# Fitting a nanobody to a helix-turn-helix protein

A lone tryptophan sits near the start of our target, a helix-turn-helix protein from the Terrabacteria group. Around it lie helices rich in hydrophobic side chains, edged by loops carrying charged ones.

The target sequence: MNWKEAKKIIASDPEVAQALKENEVEYKIIMQVLNARLEKKMTQKDLAVLANTQQANIARLESGKSNPSVNFLSKVAKGLGKKLEIRFV

The starting nanobody: DVQLQESGGGLVQAGGSLRLSCAASGSNVILIGMGWWRQAPGKEREFVARIFIFNLKRLADSVKGRFTISIDSAENTLALQMNRLKPEDTAVYYCFAQSSSEYWGQGTQVTVSS

The predicted pose of the binder on its target:
């Protein structure tokens, strides 16, 4: 499921729409991590091992309860076999 | 192919509490949200509570302050804590899960006696 589809479902609920607006970049990043991990059929523990981190850190990232550093996102991307690319548009 | 199994329903006196659970199993899809709807006899199914990923929650006005929704993302287990129950909360409670499609459980009966 891409971010546009997920956003449409979540935004249909007016009580959460403000949180979605305020945190959209973080949620978009998390959706990309979730989609990539699921596509590769990895558990959170599998990804944590490959990213050289603890499972709890992956769980915290995916729950939206963290403000991940650029370094941490880079480790996660490497664990997924991907490159982290950031654009200002 | 997501299968949902509710548990925790039953008979309770007004003012009491119940905890409903919903276990999700099946295919490898992202569940963007999970929640509860209920249907009382002779009435249409009504929204109770929903939790999206990122811990974003919504409850119906009629249950705010009394019900709490949570999810264990590691186990894909949804919970509904129901406090200060009233006879009007009597209904069959259905778990639902949302992806590109909607998935529904079979329902669990909650009966609140006066």
């Amino acid at each position: 499921m891409n971010w546009k589809e997920a956003k449409k479902i979540i935004a249909s609920d007016p009580e959460v729409a403000q949180a979605l607006k305020e945190n959209e970049v973080e949620y978009k990043i998390i959706m990309q991590v979730l989609n990539a991990r699921l596509e590769k059929k990895m558990t959170q523990k599998d990804l944590a091992v490959l990213a050289n981190t603890q499972q709890a850190n992956i769980a915290r990232l995916e729950s939206g309860k963290s403000n991940p550093s650029v370094n941490f996102l880079s480790k996660v991307a490497k664990g997924l076999g991907k490159k982290l690319e950031i654009r200002f548009v | 192919d997501v299968q949902l199994q509710e548990s925790g329903g039953g008979l309770v006196q007004a003012g009491g509490s119940l905890r409903l659970s919903c276990a999700a199993s099946g295919s490898n899809v992202i569940l963007i949200g999970m929640g509860w709807w209920r249907q009382a006899p002779g009435k249409e199914r009504e929204f109770v509570a929903r939790i999206f990923i990122f811990n974003l929650k919504r409850l119906a006005d009629s249950v705010k302050g009394r019900f709490t929704i949570s999810i264990d993302s590691a186990e894909n287990t949804l919970a509904l804590q129901m406090n200060r129950l009233k006879p009007e909360d009597t209904a069959v409670y259905y778990c639902f899960a949302q992806s590109s499609s909607e998935y529904w459980g079979q329902g669990t009966q909650v009966t609140v006696s006066s």

Every structure and binding outcome here comes from computational prediction, with nothing measured. Residues are numbered sequentially along each chain, without antibody numbering. Each step edits the parent sequence, the best nanobody so far.

## CDR2, from the acidic loop to the helices

Is Arg58 to Thr, in CDR2, bad news for predicted binding? No, it improves. Arginine forms a salt bridge with the target's Asp13, while threonine hydrogen-bonds to it and still rests against Glu15. A short polar group may fit this loop better than a long charged one. Thr58 joins the parent sequence.

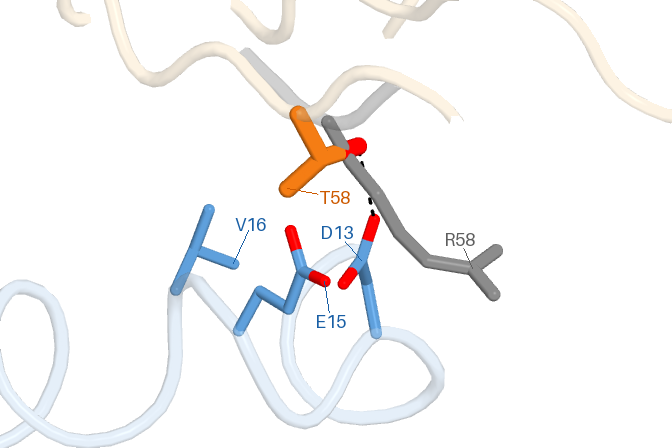
Arg58 to Thr beside Asp13, Glu15 and Val16, with the old side chain gray, the new one orange and target residues blue. In every panel, a dashed line is a polar contact in that particular model; some don't hold up in repeat predictions, and the text doesn't count them.

Do Asn55 to Gly, Leu56 to Ile and Thr58 to Lys reduce predicted affinity? Yes, it seems to fall, so the parent stays. Gly55 gains a backbone hydrogen bond with the target's Ser63, and Ile56 trades Tyr27 for Ala19. Lys58 pairs with Asp13, but the binder's Arg50 loses its own salt bridge there, and its Phe52 leaves the target's Ile9 and Ile10.

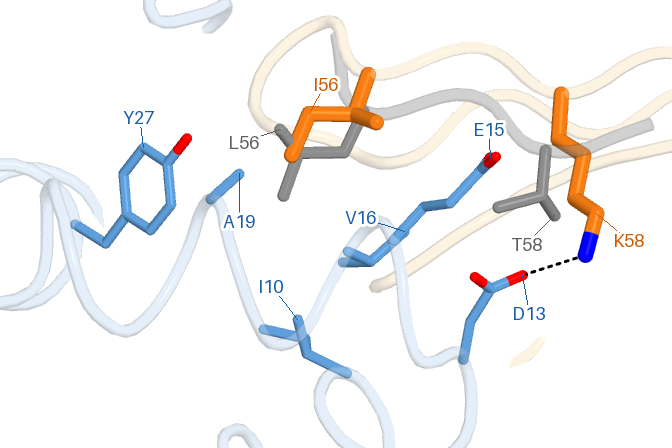
Leu56 to Ile and Thr58 to Lys near the target's Asp13, Val16, Ala19 and Tyr27.

What happens if we go with Phe52 to Asn? Predicted binding gets far weaker, and we keep phenylalanine. Its ring lies against the target's Ile9, Ile10, Asp13 and Val16, whereas the variant has no reliable pose. A small polar amide probably cannot cover this largely greasy patch.

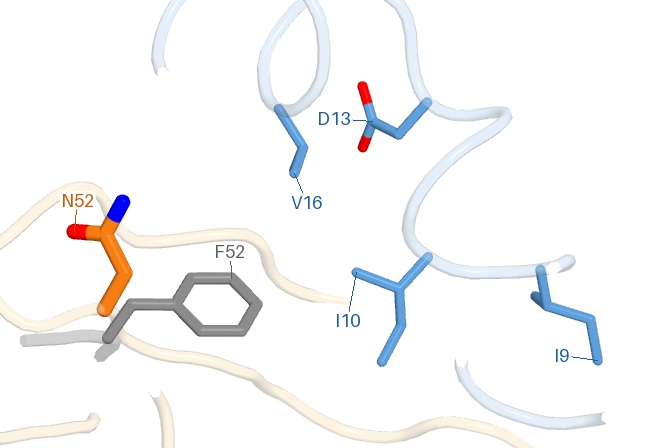
Phe52 to Asn among the target's Ile9, Ile10, Asp13 and Val16.

Are Ile53 to Leu and Asn55 to Gly favourable? They look neutral in the prediction, and the parent stands. Ile53 only grazes the target's Met31 and Leu34, while leucine settles against Leu34. Glycine gives up asparagine's contact with the target's Lys65 and just brushes Ser63. Gain and loss may cancel.

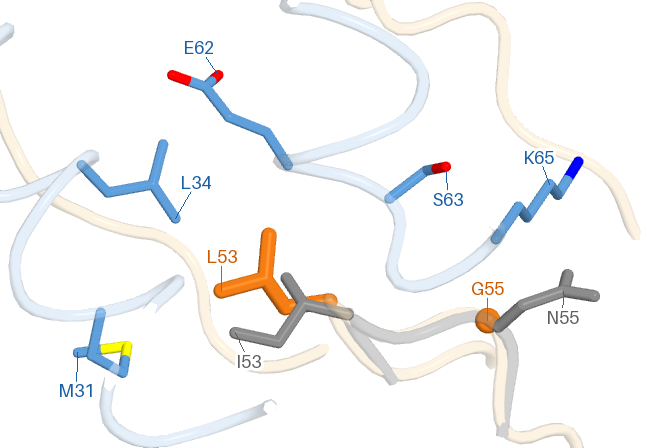
Ile53 to Leu and Asn55 to Gly near the target's Met31, Leu34, Ser63 and Lys65.

## CDR1 and CDR2 on the helical face

Do Val29 to Ile and Ile30 to Pro, both in CDR1, reduce predicted affinity? Yes, sharply, and neither is kept. Val29 hardly reaches the target, but the binder's Ile30 lies along Leu34, Asn35 and Leu38. The variant cannot be placed with confidence. Proline's rigid backbone might distort the loop, though this step cannot separate the edits.

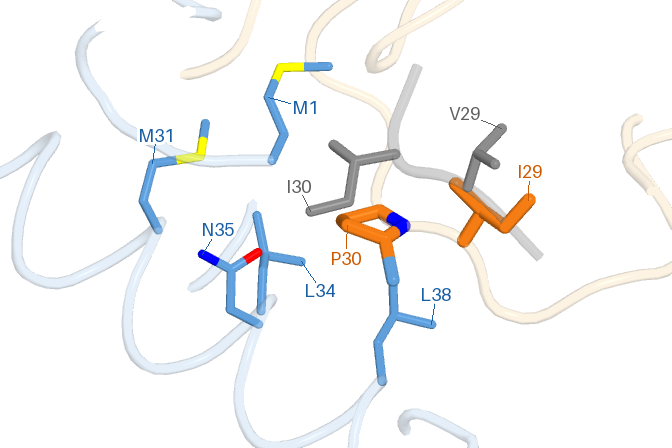
Ile30 to Pro and Val29 to Ile beside the target's Leu34, Asn35 and Leu38.

Are Ile32 to Val, Leu56 to Arg and CDR3's Ser99 to Gly bad news? Yes, predicted binding suffers badly, so the parent is unchanged. Ile32 nestles among the target's Met1, Ala6, Ile9, Ile10 and Met31, Leu56 meets Val16 and Tyr27, and Ser99 is peripheral. No dependable pose emerges. Shrinking one hydrophobic side chain and charging another could both hurt.

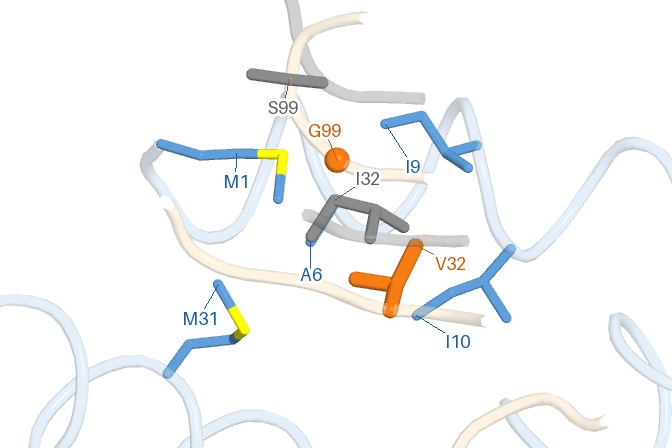
Ile32 to Val and Ser99 to Gly near the target's Met1, Ala6, Ile9 and Ile10.

Do Ile30 to Leu and Phe52 to Trp lower affinity? No, the modelled affinity rises, and both carry forward. Leu30 keeps the target's Leu34 and Leu38 while swapping Asn35 for Met31. Trp52 covers the same residues as phenylalanine and adds a hydrogen bond to Asp13. Its ring NH plausibly suits this boundary between greasy and acidic surface, though the edits share the credit.

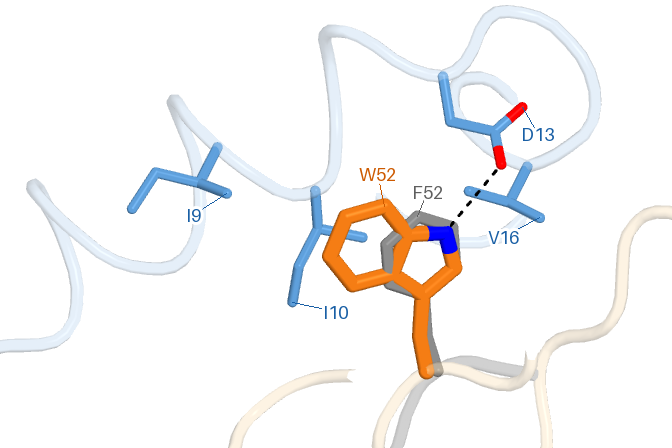
Phe52 to Trp against the target's Ile9, Ile10, Asp13 and Val16.

What happens with Asn28 to Asp, Ile32 to Leu and Ile53 to Leu? Predicted binding improves, and all three enter the parent sequence. Asn28 only skims the target's Leu38 and Lys41, whereas aspartate's negative charge makes a salt bridge with Lys41. Leu32 retains Met1, Ala6 and Ile9, and Leu53 shifts from Ile10 and Met31 to Leu34. The binder's Asn55 also gains a backbone hydrogen bond with Ser63. No single edit can claim the gain.

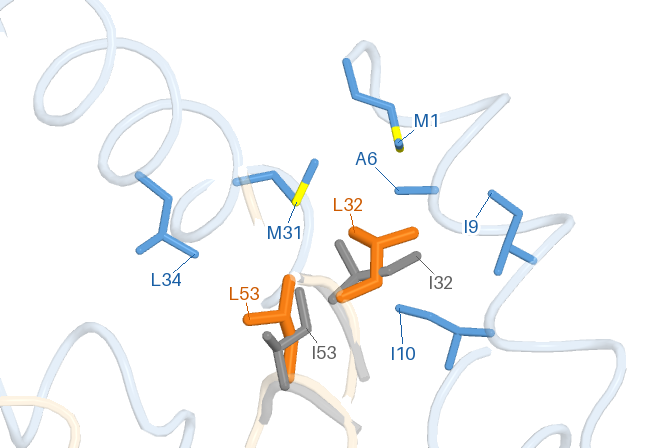
Ile32 to Leu and Ile53 to Leu near the target's Met1, Ala6, Ile9 and Leu34.

## The loop around Asp13 and Glu15

Is Thr58 to Arg favourable in this setting? The prediction is unfavourable, so threonine stays. Arginine touches the target's Glu15 but loses the hydrogen bond to Asp13, and the binder's framework Lys64 loses its salt bridge with Glu15. A positive charge beside an acidic loop is no guarantee of a good fit.

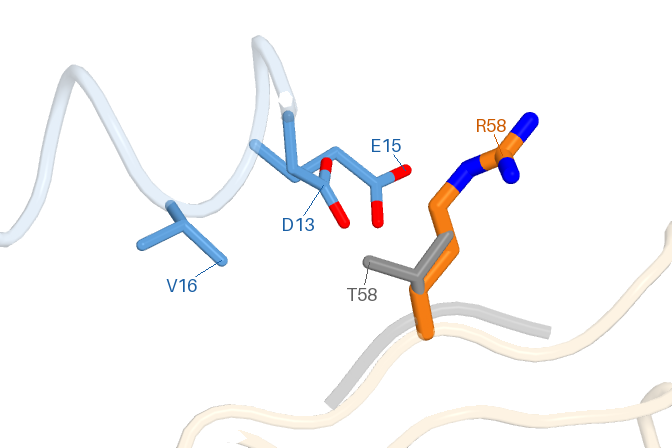
Thr58 to Arg beside the target's Asp13, Glu15 and Val16.

Does Thr58 to Gly reduce predicted affinity? Yes, greatly, and it is dropped. With no side chain, glycine loses the hydrogen bond to the target's Asp13 and scarcely reaches Glu15. Threonine's advantage therefore seems to involve its contacts as well as its small size.

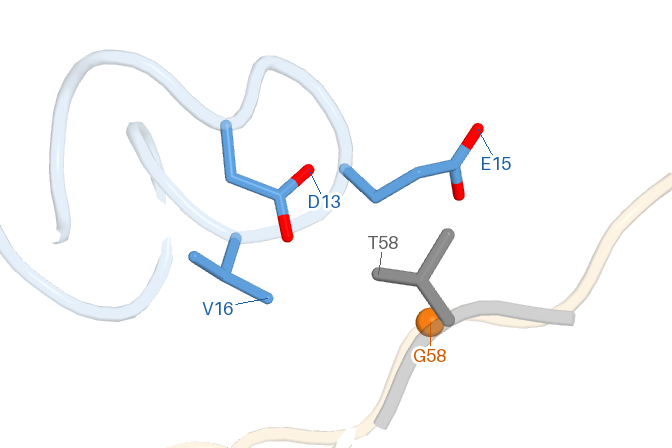
Thr58 to Gly beside the target's Asp13, Glu15 and Val16.

## The N-terminal patch and its surroundings

Is Leu32 to Phe bad news? Yes, predicted binding suffers heavily, and leucine remains. The ring meets the same target residues, Met1, Ala6 and Ile9, although the binder's Leu53 comes off Leu34. These contacts hardly explain so large a drop, but the bulkier ring may fit poorly.

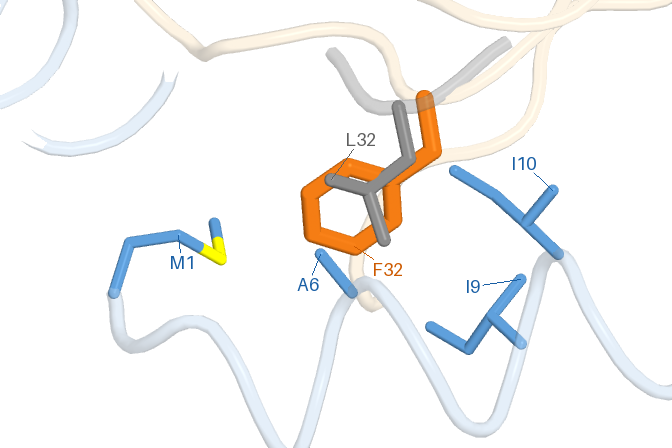
Leu32 to Phe among the target's Met1, Ala6, Ile9 and Ile10.

Does Leu32 to Gln reduce affinity? Yes, the computed affinity falls steeply, and we keep the parent. Leucine's seat on the target's Met1, Ala6 and Ile9 gives way to an uncertain pose. Glutamine is similar in size, so its polarity is the likely problem.

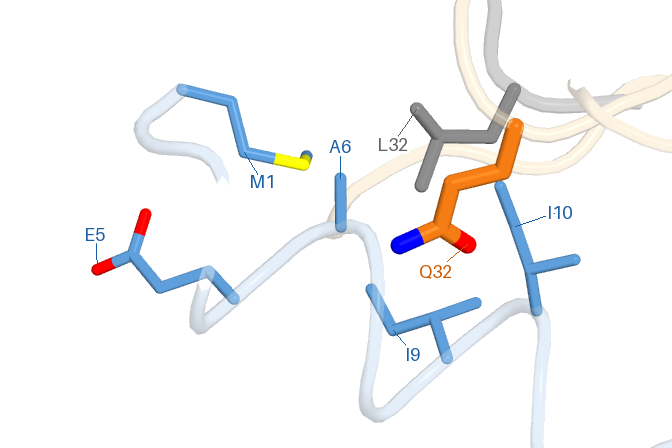
Leu32 to Gln, laid onto the parent's pose, near the target's Met1, Ala6 and Ile9.

What happens if we combine Asp28 to Ile, Leu32 to Arg and Thr58 to Val? Predicted binding gets far weaker, and none is adopted. The edits remove the charge that pairs with the target's Lys41, put a charge on its hydrophobic patch and delete the hydroxyl facing Asp13. Any could contribute, and there is no trustworthy pose to inspect.

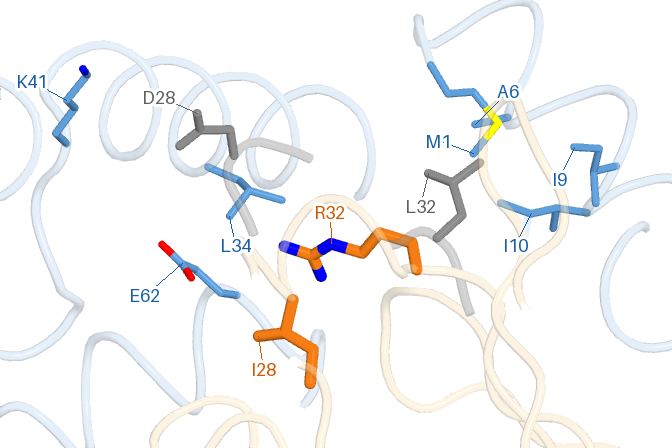
Leu32 to Arg and Asp28 to Ile near the target's Met1, Ala6, Ile9 and Lys41.

Are Leu32 to Phe, Lys57 to His and Ser100 to Asn favourable? They are predicted to be strongly unfavourable, so the parent holds. Phe32 keeps the target's Met1 and Ile9 but loses Ala6. His57, like lysine, only grazes Val16, and Asn100 in CDR3 firms up a faint contact with Met1. Phe32 fares badly alone, making it the likeliest cause.

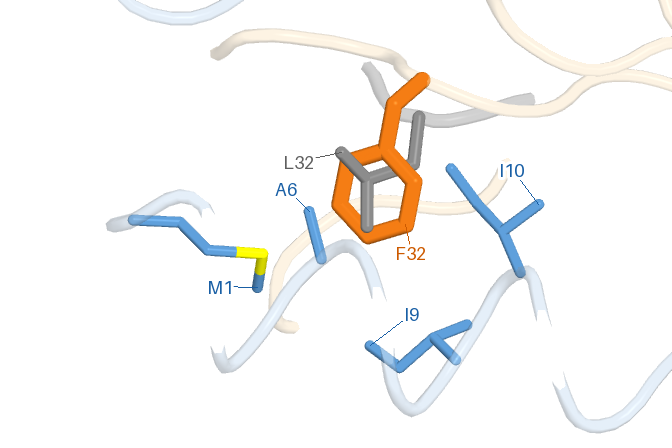
Leu32 to Phe beside the target's Met1, Ala6, Ile9 and Ile10.

Do Leu30 to Ala and Leu32 to Ser reduce predicted affinity? Yes, by a wide margin, and both leucines stay. Leu30 covers the target's Met31, Leu34 and Leu38, and Leu32 its N-terminal patch. The variant finds no convincing pose, probably because such short side chains bury too little hydrophobic surface.

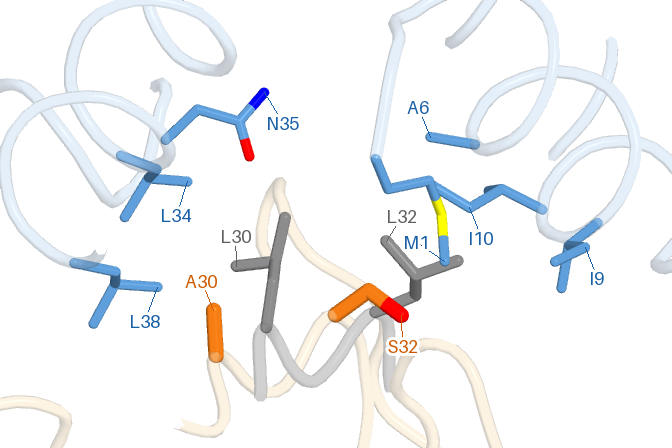
Leu30 to Ala and Leu32 to Ser, laid onto the parent's pose, near the target's Ala6, Ile9, Leu34 and Leu38.

Are Leu32 to Ile, Trp52 to Asn and Ser99 to Ala bad news? Yes, predicted binding drops severely, and the edits are discarded. The pose is unresolved. Ser99 barely meets the target and earlier parents carry Ile32, so suspicion falls on losing the ring that spans the target's Ile9, Ile10, Asp13 and Val16. Asn52 also fares badly alone.

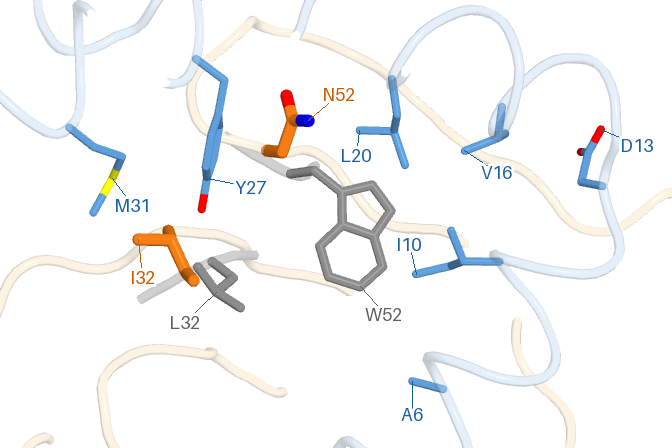
Trp52 to Asn and Leu32 to Ile near the target's Ala6, Ile10, Asp13 and Val16.

## What this target wants

The best design carries Asp28, Leu30, Leu32, Trp52, Leu53 and Thr58. It has a confidently modelled interface and is predicted to bind far better than the starting nanobody.

Its sequence: DVQLQESGGGLVQAGGSLRLSCAASGSDVLLLGMGWWRQAPGKEREFVARIWLFNLKTLADSVKGRFTISIDSAENTLALQMNRLKPEDTAVYYCFAQSSSEYWGQGTQVTVSS

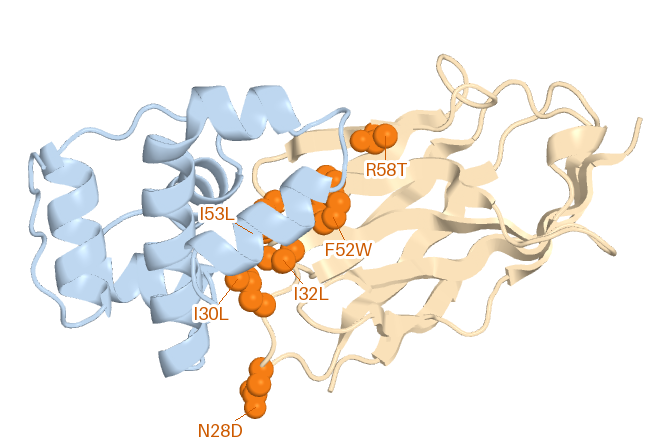
The final complex, with the target pale blue, the binder pale orange and side chains that differ from the start as orange spheres.

The predictions favor a hydrophobic centre: leucines at binder positions 30 and 53 against the target's Leu34, a medium aliphatic side chain at 32 against Met1, Ala6 and Ile9, and an aromatic ring at 52, with tryptophan also bonding to Asp13. The binder's Phe54, never edited, rests against the target's Trp3, Leu20, Tyr27, Ile30 and Met31, while its Leu56 covers Val16 and Tyr27.

Around the rim, they favor well-placed polar groups: Thr58 and Arg50 at the target's Asp13, Lys64 at its Glu15, and Asp28 at its Lys41. They argue against phenylalanine or polar side chains at 32, asparagine at 52, and arginine or glycine at 58.